# A nanobody against Immunity protein 53

The starting design is a 122-residue nanobody that sits against Immunity protein 53, from Pseudomonadota, mainly through CDR3, with CDR1 and CDR2 at the edges. The target sequence may be one domain of the protein. All structures and outcomes here are model predictions, and none comes from an experiment.

Target: MKQFNSLSELLNNSHYLNHNEWIYTNLDLWHQNPNDCIFYYITDDYINNLNDDEVYLDDEGLEMPIAVQSLNLGSFLIIGEIAYIYDKNDKNIDKTIDEINHYREFDGFL

Starting nanobody: QVQLVESGGGLVQAGGSLRLSCAASGLRFRFYSVGWFRQAPGKEREFVAAINARGGTDYADSVKGRFTISRDNSKNTQYLQMNSLKPEDTAVYYCAATGARSPLLPDLFGYWGQGTQVTVSS

Folding the sequences together gives this model.
């Protein structure tokens, strides 16, 4: 799994990542202050290769690595969505955050 | 390794019905938006229907009221019920899946089946 300390760091490295894979973050913290969030890239293959004692079930019933349980992560968006919204907003991080918030609430773009 | 396998295609007379199925392995459909696209000979692939992880559905205007998408997460399977079929519905139908919240970005459908032929005779 990989850790990114900001949305900007994630986007600067996104070309090394599979665009169909999920990004995870603390969703409560995202609601409070997106600029404080840390982003985790955790692939389905990584999770599927864990032993039964290395996983926990989150509030949505998703198997997650026990190593990140204390971080209270939730599924944020897939890489492809984040990259699309970023490019749509001329790679402006603040506009990207605003549209991510709209998209996650309404399942649609501005 | 993800596999999506369509079934239920065939030949049917206009006004008839078919039910397509798509079974998945290597993905848990519960966490994905799943859908159907179709491609007729000499035409571009087009969106037909999708159902997101939250149960929201979207349909192409050409199939609204005639087609119904559904899912059975316990079987990792989605279904397309096609009623009142027309010759214009003749195409190869593809099952597809994405982690994206919205089916409006067809380029984000990253998992595809091999397709099943539907032929509607007049």
């Amino acid at each position: 799994m990989k850790q990114f300390n900001s949305l900007s760091e994630l986007l600067n490295n996104s070309h090394y990542l599979n665009h169909n894979e999920w990004i995870y973050t603390n969703l409560d913290l995202w609601h409070q202050n997106p600029n404080d969030c840390i982003f985790y890239y955790i692939t389905d293959d990584y999770i599927n290769n864990l032993n039964d004692d290395e996983v926990y079930l989150d509030d949505e019933g998703l198997e997650m690595p026990i190593a990140v349980q204390s971080l209270n992560l939730g599924s944020f968006l897939i890489i492809g969505e984040i990259a699309y919204i970023y490019d749509k907003n001329d790679k402006n991080i603040d506009k990207t955050i605003d549209e991510i918030n709209h998209y996650r609430e309404f399942d649609g773009f501005l | 390794q993800v596999q999506l396998v369509e079934s239920g295609g065939g030949l049917v007379q206009a006004g008839g019905s078919l039910r397509l199925s798509c079974a998945a392995s290597g993905l848990r459909f519960r966490f994905y938006s799943v859908g159907w696209f179709r491609q007729a000979p000499g035409k571009e692939r087009e969106f037909v229907a999708a159902i997101n992880a939250r149960g929201g559905t979207d349909y192409a205007d050409s199939v609204k009221g005639r087609f119904t998408i559904s899912r059975d997460n316990s079987k990792n399977t989605q279904y397309l019920q096609m009623n009142s079929l027309k010759p214009e519905d003749t195409a190869v139908y593809y099952c597809a899946a994405t982690g994206a919240r919205s089916p409006l970005l067809p380029d984000l459908f990253g998992y595809w089946g091999q397709g099943t032929q539907v032929t509607v005779s007049s």

Numbering is sequential along each chain, without an antibody scheme. CDR3 lies along the target's helices, where binder Ala100 and Leu108 meet target Glu81, binder Arg101 and Ser102 meet target Tyr103, and binder Leu105 covers target Tyr84. CDR1 reaches target Asp44, Glu60 and Leu62, while CDR2 pairs Arg54 with target Asp107. Each variant is made from the best design so far, the reference, and compared with it. Substitutions are always in the binder.

## CDR3 and CDR2 beside the target's helices

With p.Ala100Tyr introduced, predicted affinity falls sharply. The alanine rests against target Glu81, and the tyrosine extends to target Ile78 and Gly80 as well. Meanwhile binder Arg101 loses its hydrogen bond to the backbone of target Arg104, and binder Leu108 leaves target Gly80. The ring seems to win its contacts by crowding its neighbours.

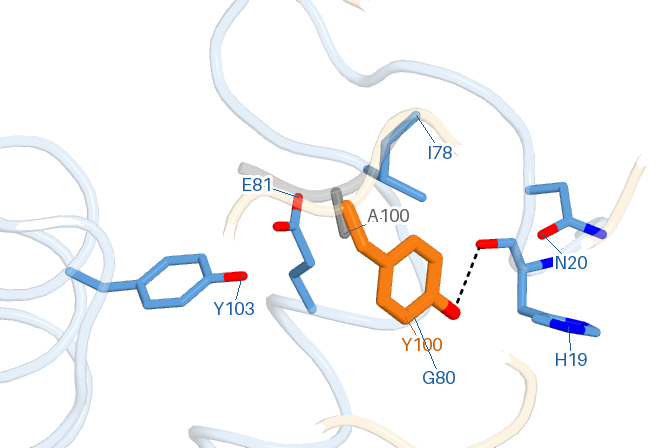
The p.Ala100Tyr site, with the old side chain in gray, the new in orange, and target residues including Ile78, Gly80 and Glu81 in blue. Each close-up shows one of several predicted models, with close polar atoms joined by dashes; the discussion ignores those that don't recur across predictions.

What p.Ala53Leu does is boost predicted binding, and it becomes the reference. Neither side chain at this CDR2 position keeps a contact with the target, so the effect is presumably indirect. Next door, binder Arg54 gains a hydrogen bond to the backbone of target Glu105, and binder Phe31 moves from target Leu62 to target Asp107.

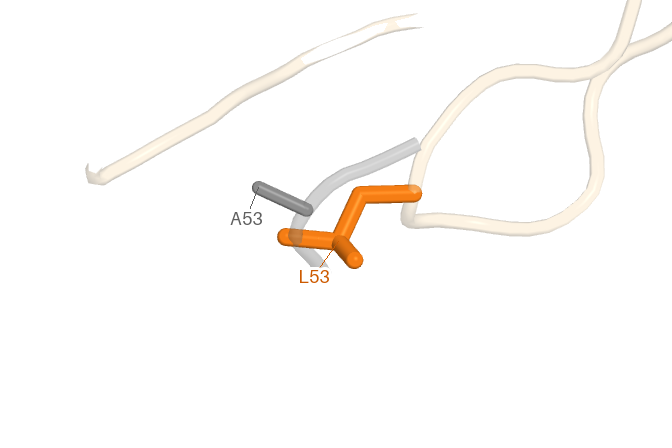
The p.Ala53Leu site, with no target residue near enough to draw.

The p.Arg101His variant is predicted to bind worse. Arginine lies along target Tyr103 and Arg104, hydrogen-bonds to the latter's backbone despite their like charges, and forms a salt bridge with target Asp107. Histidine stays against Tyr103 but turns toward target Phe76 and Leu77. Shorter and mostly neutral, it gives up the salt bridge, which may explain the loss.

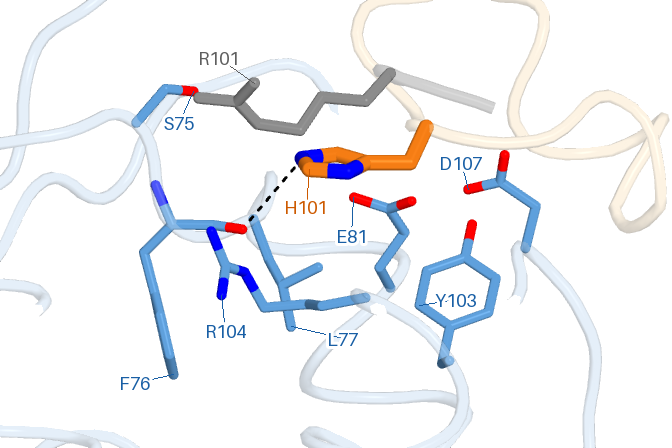
The p.Arg101His site, with the old binder laid onto the new pose, near target Phe76, Leu77, Tyr103 and Asp107.

## CDR1 and the CDR3 loop

Predicted affinity for the variant combining p.Arg30Asn, p.Ser102Phe and p.Gly110Gln drops steeply. In the reference, binder Arg30 pairs with target Glu60, Ser102 fits against target Tyr103 and Phe109, and Gly110 grazes target Asn20. A phenyl ring may be too much for the serine's space, but the variant cannot be placed reliably on the target and the substitutions cannot be separated.

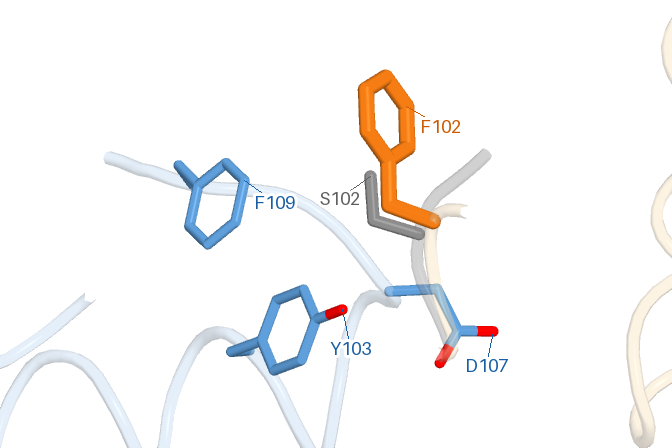
The p.Ser102Phe site with target Tyr103, Asp107 and Phe109.

With p.Arg30Leu and p.Gly110Ser introduced, modelled affinity falls a long way. Leucine keeps neither the arginine's salt bridge to target Glu60 nor its packing against target Leu62 and Ser75. The new serine settles against target Asn20, while binder Ser102 leaves target Phe109. Either substitution could be responsible.

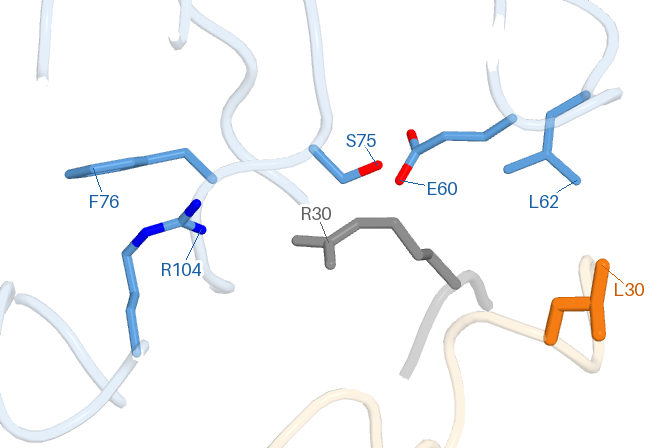
The p.Arg30Leu site with target Glu60, Leu62 and Ser75.

What p.Asp107Gly does is greatly reduce predicted binding. This is the binder's own Asp107, in CDR3, and neither it nor the glycine has a lasting target contact. Binder Phe31 slips off target Asp107, which hardly explains so large a loss. Perhaps the aspartate helps hold a loop shape that flexible glycine cannot.

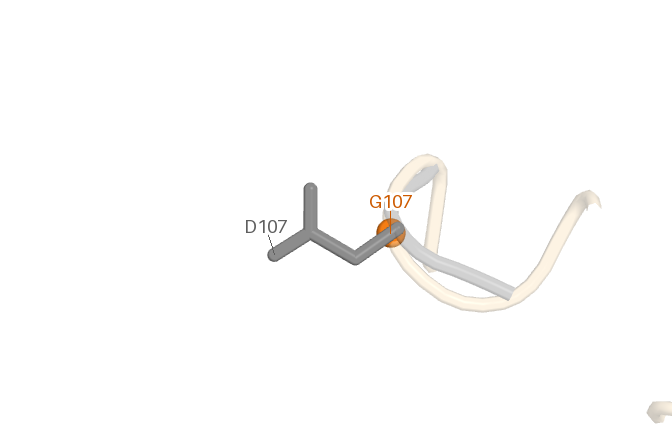
The p.Asp107Gly site, with no target residue in drawing range.

The variant carrying p.Ala100Val and p.Leu105Glu is expected to bind much worse. No dependable pose emerges, so only the old contacts can guide us. Valine adds a branch where alanine meets target Glu81, and glutamate puts a charge where leucine covers target Tyr84 and Phe109. Both are plausible liabilities.

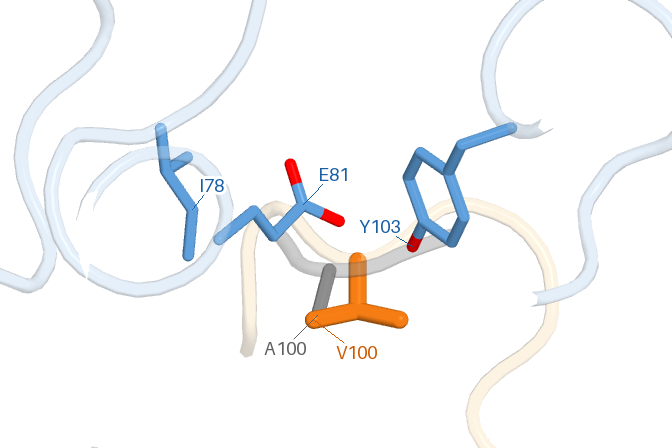
The p.Ala100Val site with target Ile78, Glu81 and Tyr103.

Predicted affinity goes up for the variant with p.Phe29Gly, p.Thr98Ser and p.Pro106Ile, and all three are carried forward. Glycine gives up the phenylalanine's packing against target Trp22. Position 98 still only brushes target Ile78, and position 106 stays clear of the target. Binder Arg28 trades its salt bridge with target Asp44 for one with Glu63 and a hydrogen bond to Asn48. A more pliable CDR1 may allow this, though no single substitution can take the credit.

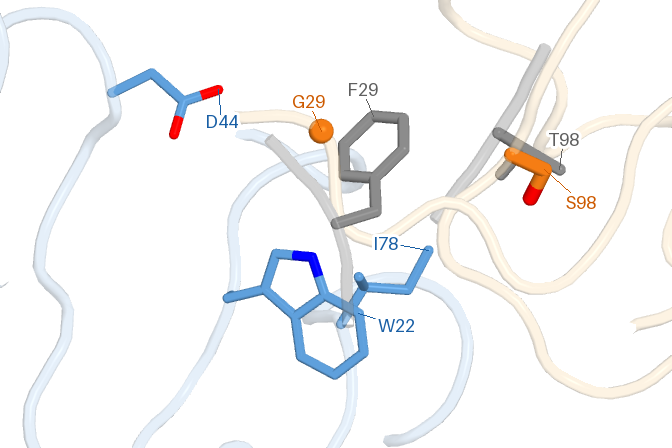
The p.Phe29Gly and p.Thr98Ser sites with target Trp22, Asp44 and Ile78.

With p.Arg30Ser introduced, predicted affinity holds about steady, and the reference is unchanged. The salt bridge to target Glu60 goes, binder Arg28 moves to target Tyr24, and binder Tyr32 finds target Asp107. That bridge looks dispensable here, which cautions against blaming its loss for the earlier results at position 30.

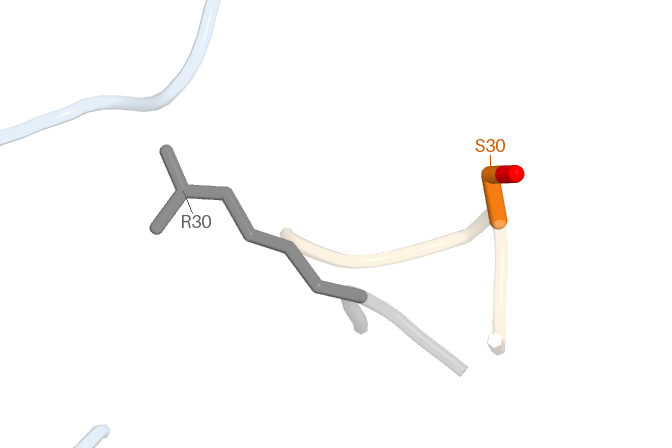
The p.Arg30Ser site, with the old binder laid onto the new pose and no target residue close enough to show.

What p.Leu108Asn does is leave predicted binding roughly as it was, so the leucine stays. Leucine spans target Ile78, Gly80 and Glu81. Asparagine, similar in size but polar, keeps Ile78 and hydrogen-bonds to target Asn20, while binder Leu105 picks up target Glu81. The new contacts apparently offset the lost ones.

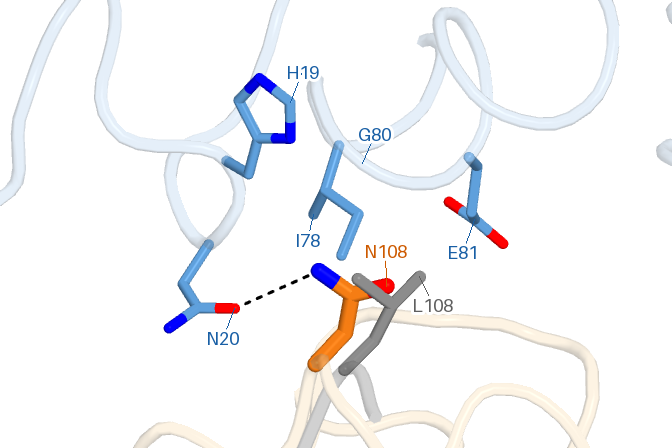
The p.Leu108Asn site with target Asn20, Ile78, Gly80 and Glu81.

## The first half of CDR3 and the target's aspartates

The p.Arg101Ile variant is predicted to bind worse. Isoleucine preserves the main-chain hydrogen bonds to target Glu81 and Tyr103 and still lies against target Tyr103, Arg104 and Asp107. It cannot make the salt bridge or the hydrogen bond to the Arg104 backbone, and binder Arg28 also leaves target Asn48 and Glu63. Taken with histidine, this suggests that the arginine's charged tip matters beyond filling space.

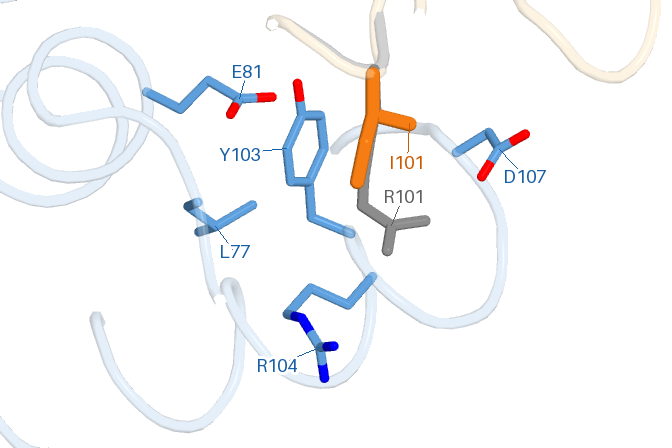
The p.Arg101Ile site with target Glu81, Tyr103, Arg104 and Asp107.

Predicted affinity for the variant with p.Arg28Pro, p.Arg30Ser and p.Arg101Gly goes down sharply. Proline loses the hold on target Ile47, Asn48 and Glu63, serine only skims target Glu60, and glycine retains just the main-chain bonds to target Glu81 and Tyr103. Since p.Arg30Ser was tolerated alone, the other two are likelier causes, although stripping so much positive charge from an acidic interface may hurt cumulatively.

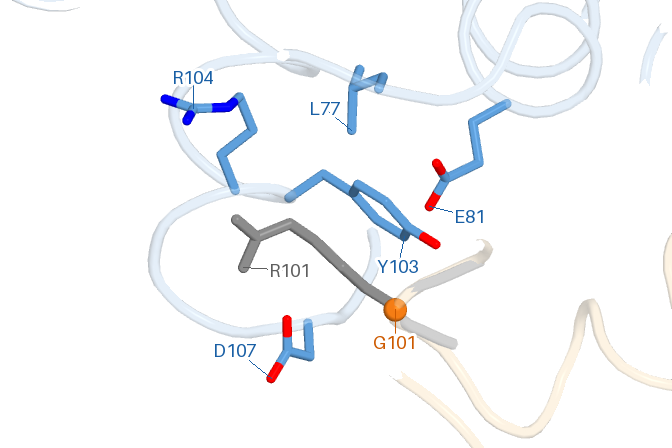
The p.Arg101Gly site with target Glu81, Tyr103, Arg104 and Asp107.

With p.Gly56Asp and p.Gly99Arg introduced, predicted affinity rises, and the pair joins the reference. Asp56, in CDR2, comes only into marginal contact with target Asp107. Where Gly99 hardly reached the target, arginine lies along target Trp22 and Ile78, hydrogen-bonds to the Asn20 backbone and forms salt bridges with Glu21 and Asp44. A long, positively tipped chain suits that mix of nonpolar surface and acids, so it is the likelier contributor, though it is not tested alone. Binder Arg28 also returns to target Asp44, and binder Arg54 gains target Phe106.

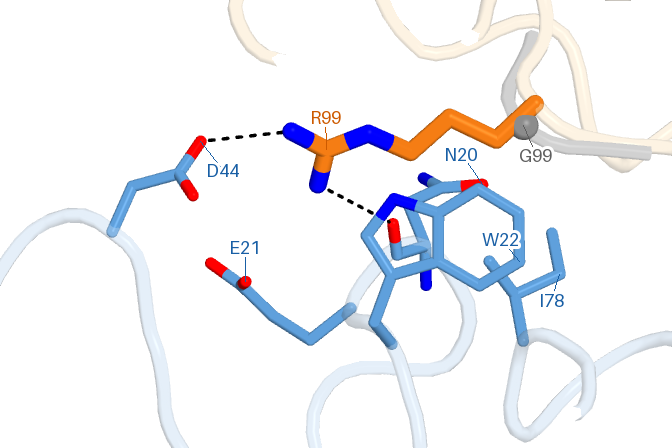
The p.Gly99Arg site with target Asn20, Glu21, Trp22, Asp44 and Ile78.

What p.Arg99Lys does is leave modelled binding about the same, and arginine is kept. Lysine reproduces the contacts with target Asn20, Trp22, Ile78 and Asp44, missing only the bridge to Glu21. Length and positive charge seem to count for more than the particular head group.

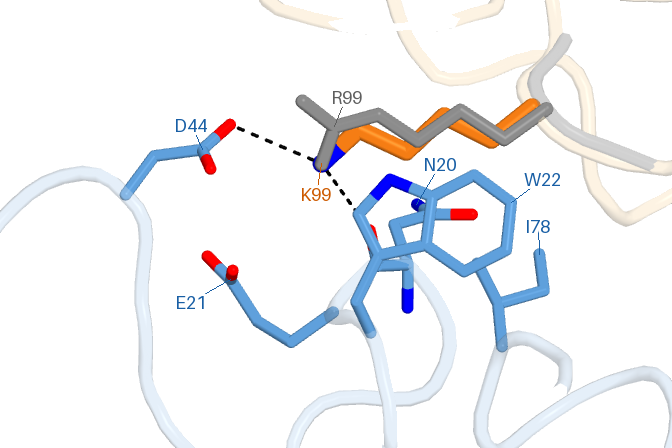
The p.Arg99Lys site with target Asn20, Glu21, Trp22, Asp44 and Ile78.

## The nonpolar contacts and their surroundings

The p.Leu108Asn variant, made on the current reference, is predicted to bind far worse. This time asparagine finds nothing to replace the leucine's packing against target Ile78, Gly80 and Glu81, and the whole binder shifts. Binder Arg28 leaves target Asp44, and binder Arg54 leaves target Phe106. Binder Arg99 now engages target Asn20, the asparagine's former partner, and may prevent the earlier compensation. A substitution tolerated in one background need not be in another.

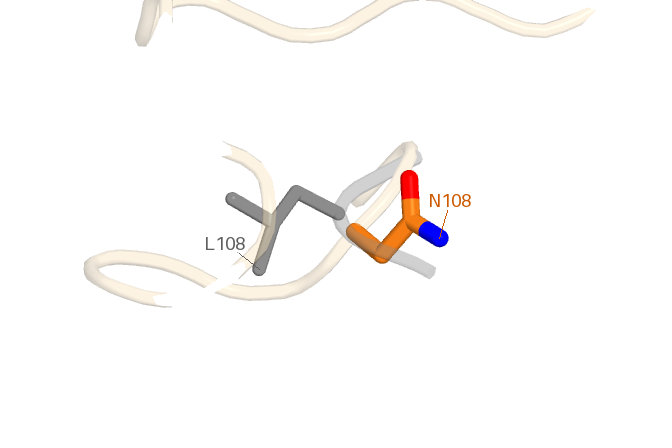
The p.Leu108Asn site, with the old binder laid onto the new pose and no target residue near enough to draw.

Predicted affinity for the p.Leu105Trp variant goes down heavily. Tryptophan meets the same target Tyr84 and Phe109 as leucine, but the binder shifts, again pulling Arg28 from target Asp44 and Arg54 from target Phe106. The patch seems to take a moderate nonpolar side chain, with an indole fitting only at a cost elsewhere.

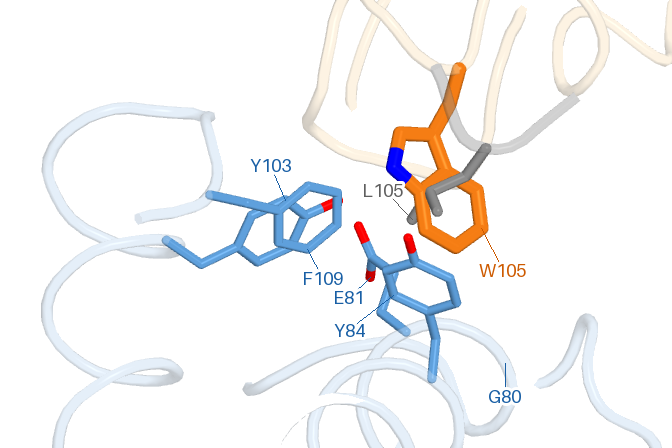
The p.Leu105Trp site with target Tyr84 and Phe109.

With p.Asn52His and p.Gly110Ser introduced, computed affinity falls. Histidine, in CDR2, turns a glancing contact with target Asp107 into packing and a hydrogen bond, and serine rests against target Asn20, while binder Arg54 loses target Phe106. These contacts do not clearly explain the decline. Every variant replacing binder Gly110 has fared worse, but always alongside other substitutions.

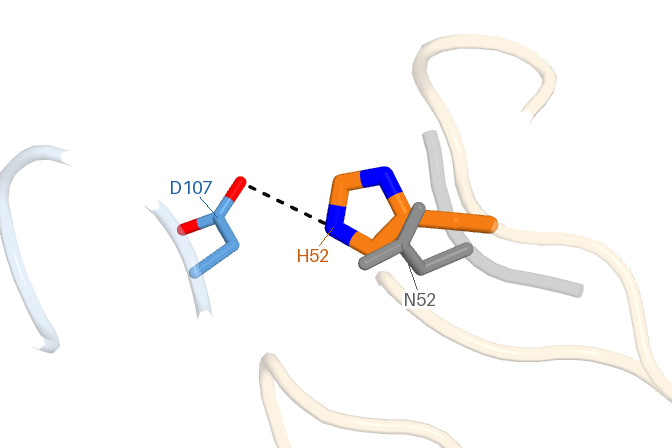
The p.Asn52His site with target Asp107.

What p.Gly29Glu, p.Arg99Glu and p.Arg101Tyr do together is greatly reduce predicted binding. Both glutamates land near target Asp44, like charge against like. Glu99 hydrogen-bonds to target Trp22 but forfeits the arginine's salt bridges, and Tyr101 packs well around target Tyr103 without pairing with target Asp107. Repulsion and lost ion pairs are a reasonable reading, though their shares are unknown.

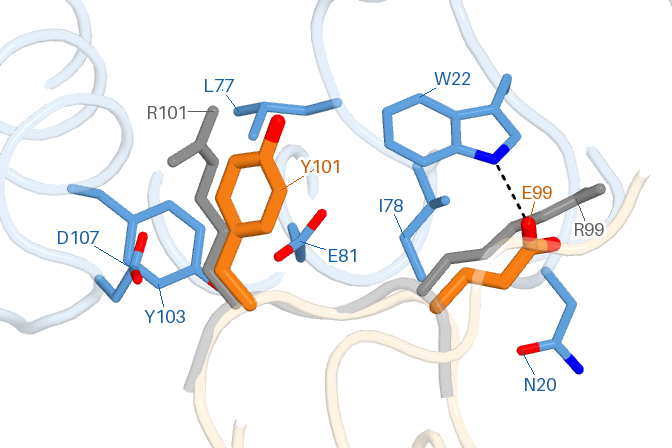
The p.Arg101Tyr and p.Arg99Glu sites with target Asn20, Trp22, Tyr103 and Asp107.

## The interface as a whole

The best design carries p.Phe29Gly, p.Ala53Leu, p.Gly56Asp, p.Thr98Ser, p.Gly99Arg and p.Pro106Ile. Its predicted binding is far better than that of the starting nanobody, and its interface is modelled with confidence.

Final nanobody: QVQLVESGGGLVQAGGSLRLSCAASGLRGRFYSVGWFRQAPGKEREFVAAINLRGDTDYADSVKGRFTISRDNSKNTQYLQMNSLKPEDTAVYYCAASRARSPLLIDLFGYWGQGTQVTVSS

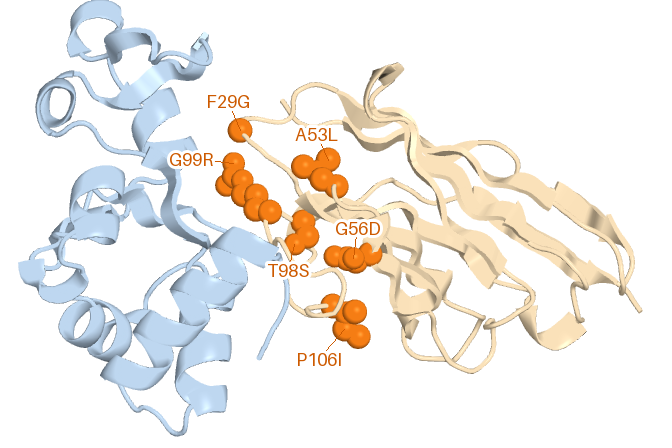
The final complex, with the target in pale blue, the binder in pale orange and the side chains that differ from the start as orange spheres.

The predictions favor a binder that brings long, positive side chains to this target's acids. That means arginine at binder position 101, reaching past target Tyr103 to Asp107, and arginine or lysine at 99, crossing target Trp22 to Asp44. Binder Arg28 and Arg54 engage the same aspartates from the flanking loops, whereas the charge at 30 appears optional.

Around them, the predictions favor a close fit, with small residues at binder positions 100 and probably 102, leucine at 105 against target Tyr84 and Phe109, and leucine at 108 over target Ile78, Gly80 and Glu81. Away from direct contact, they support keeping binder Leu53, Asp107 and, less certainly, Gly110. They argue against large rings at 100 or 105, uncharged replacements at 101, a polar residue at 108 in the final background and, on evidence from combined substitutions, acidic side chains near target Asp44.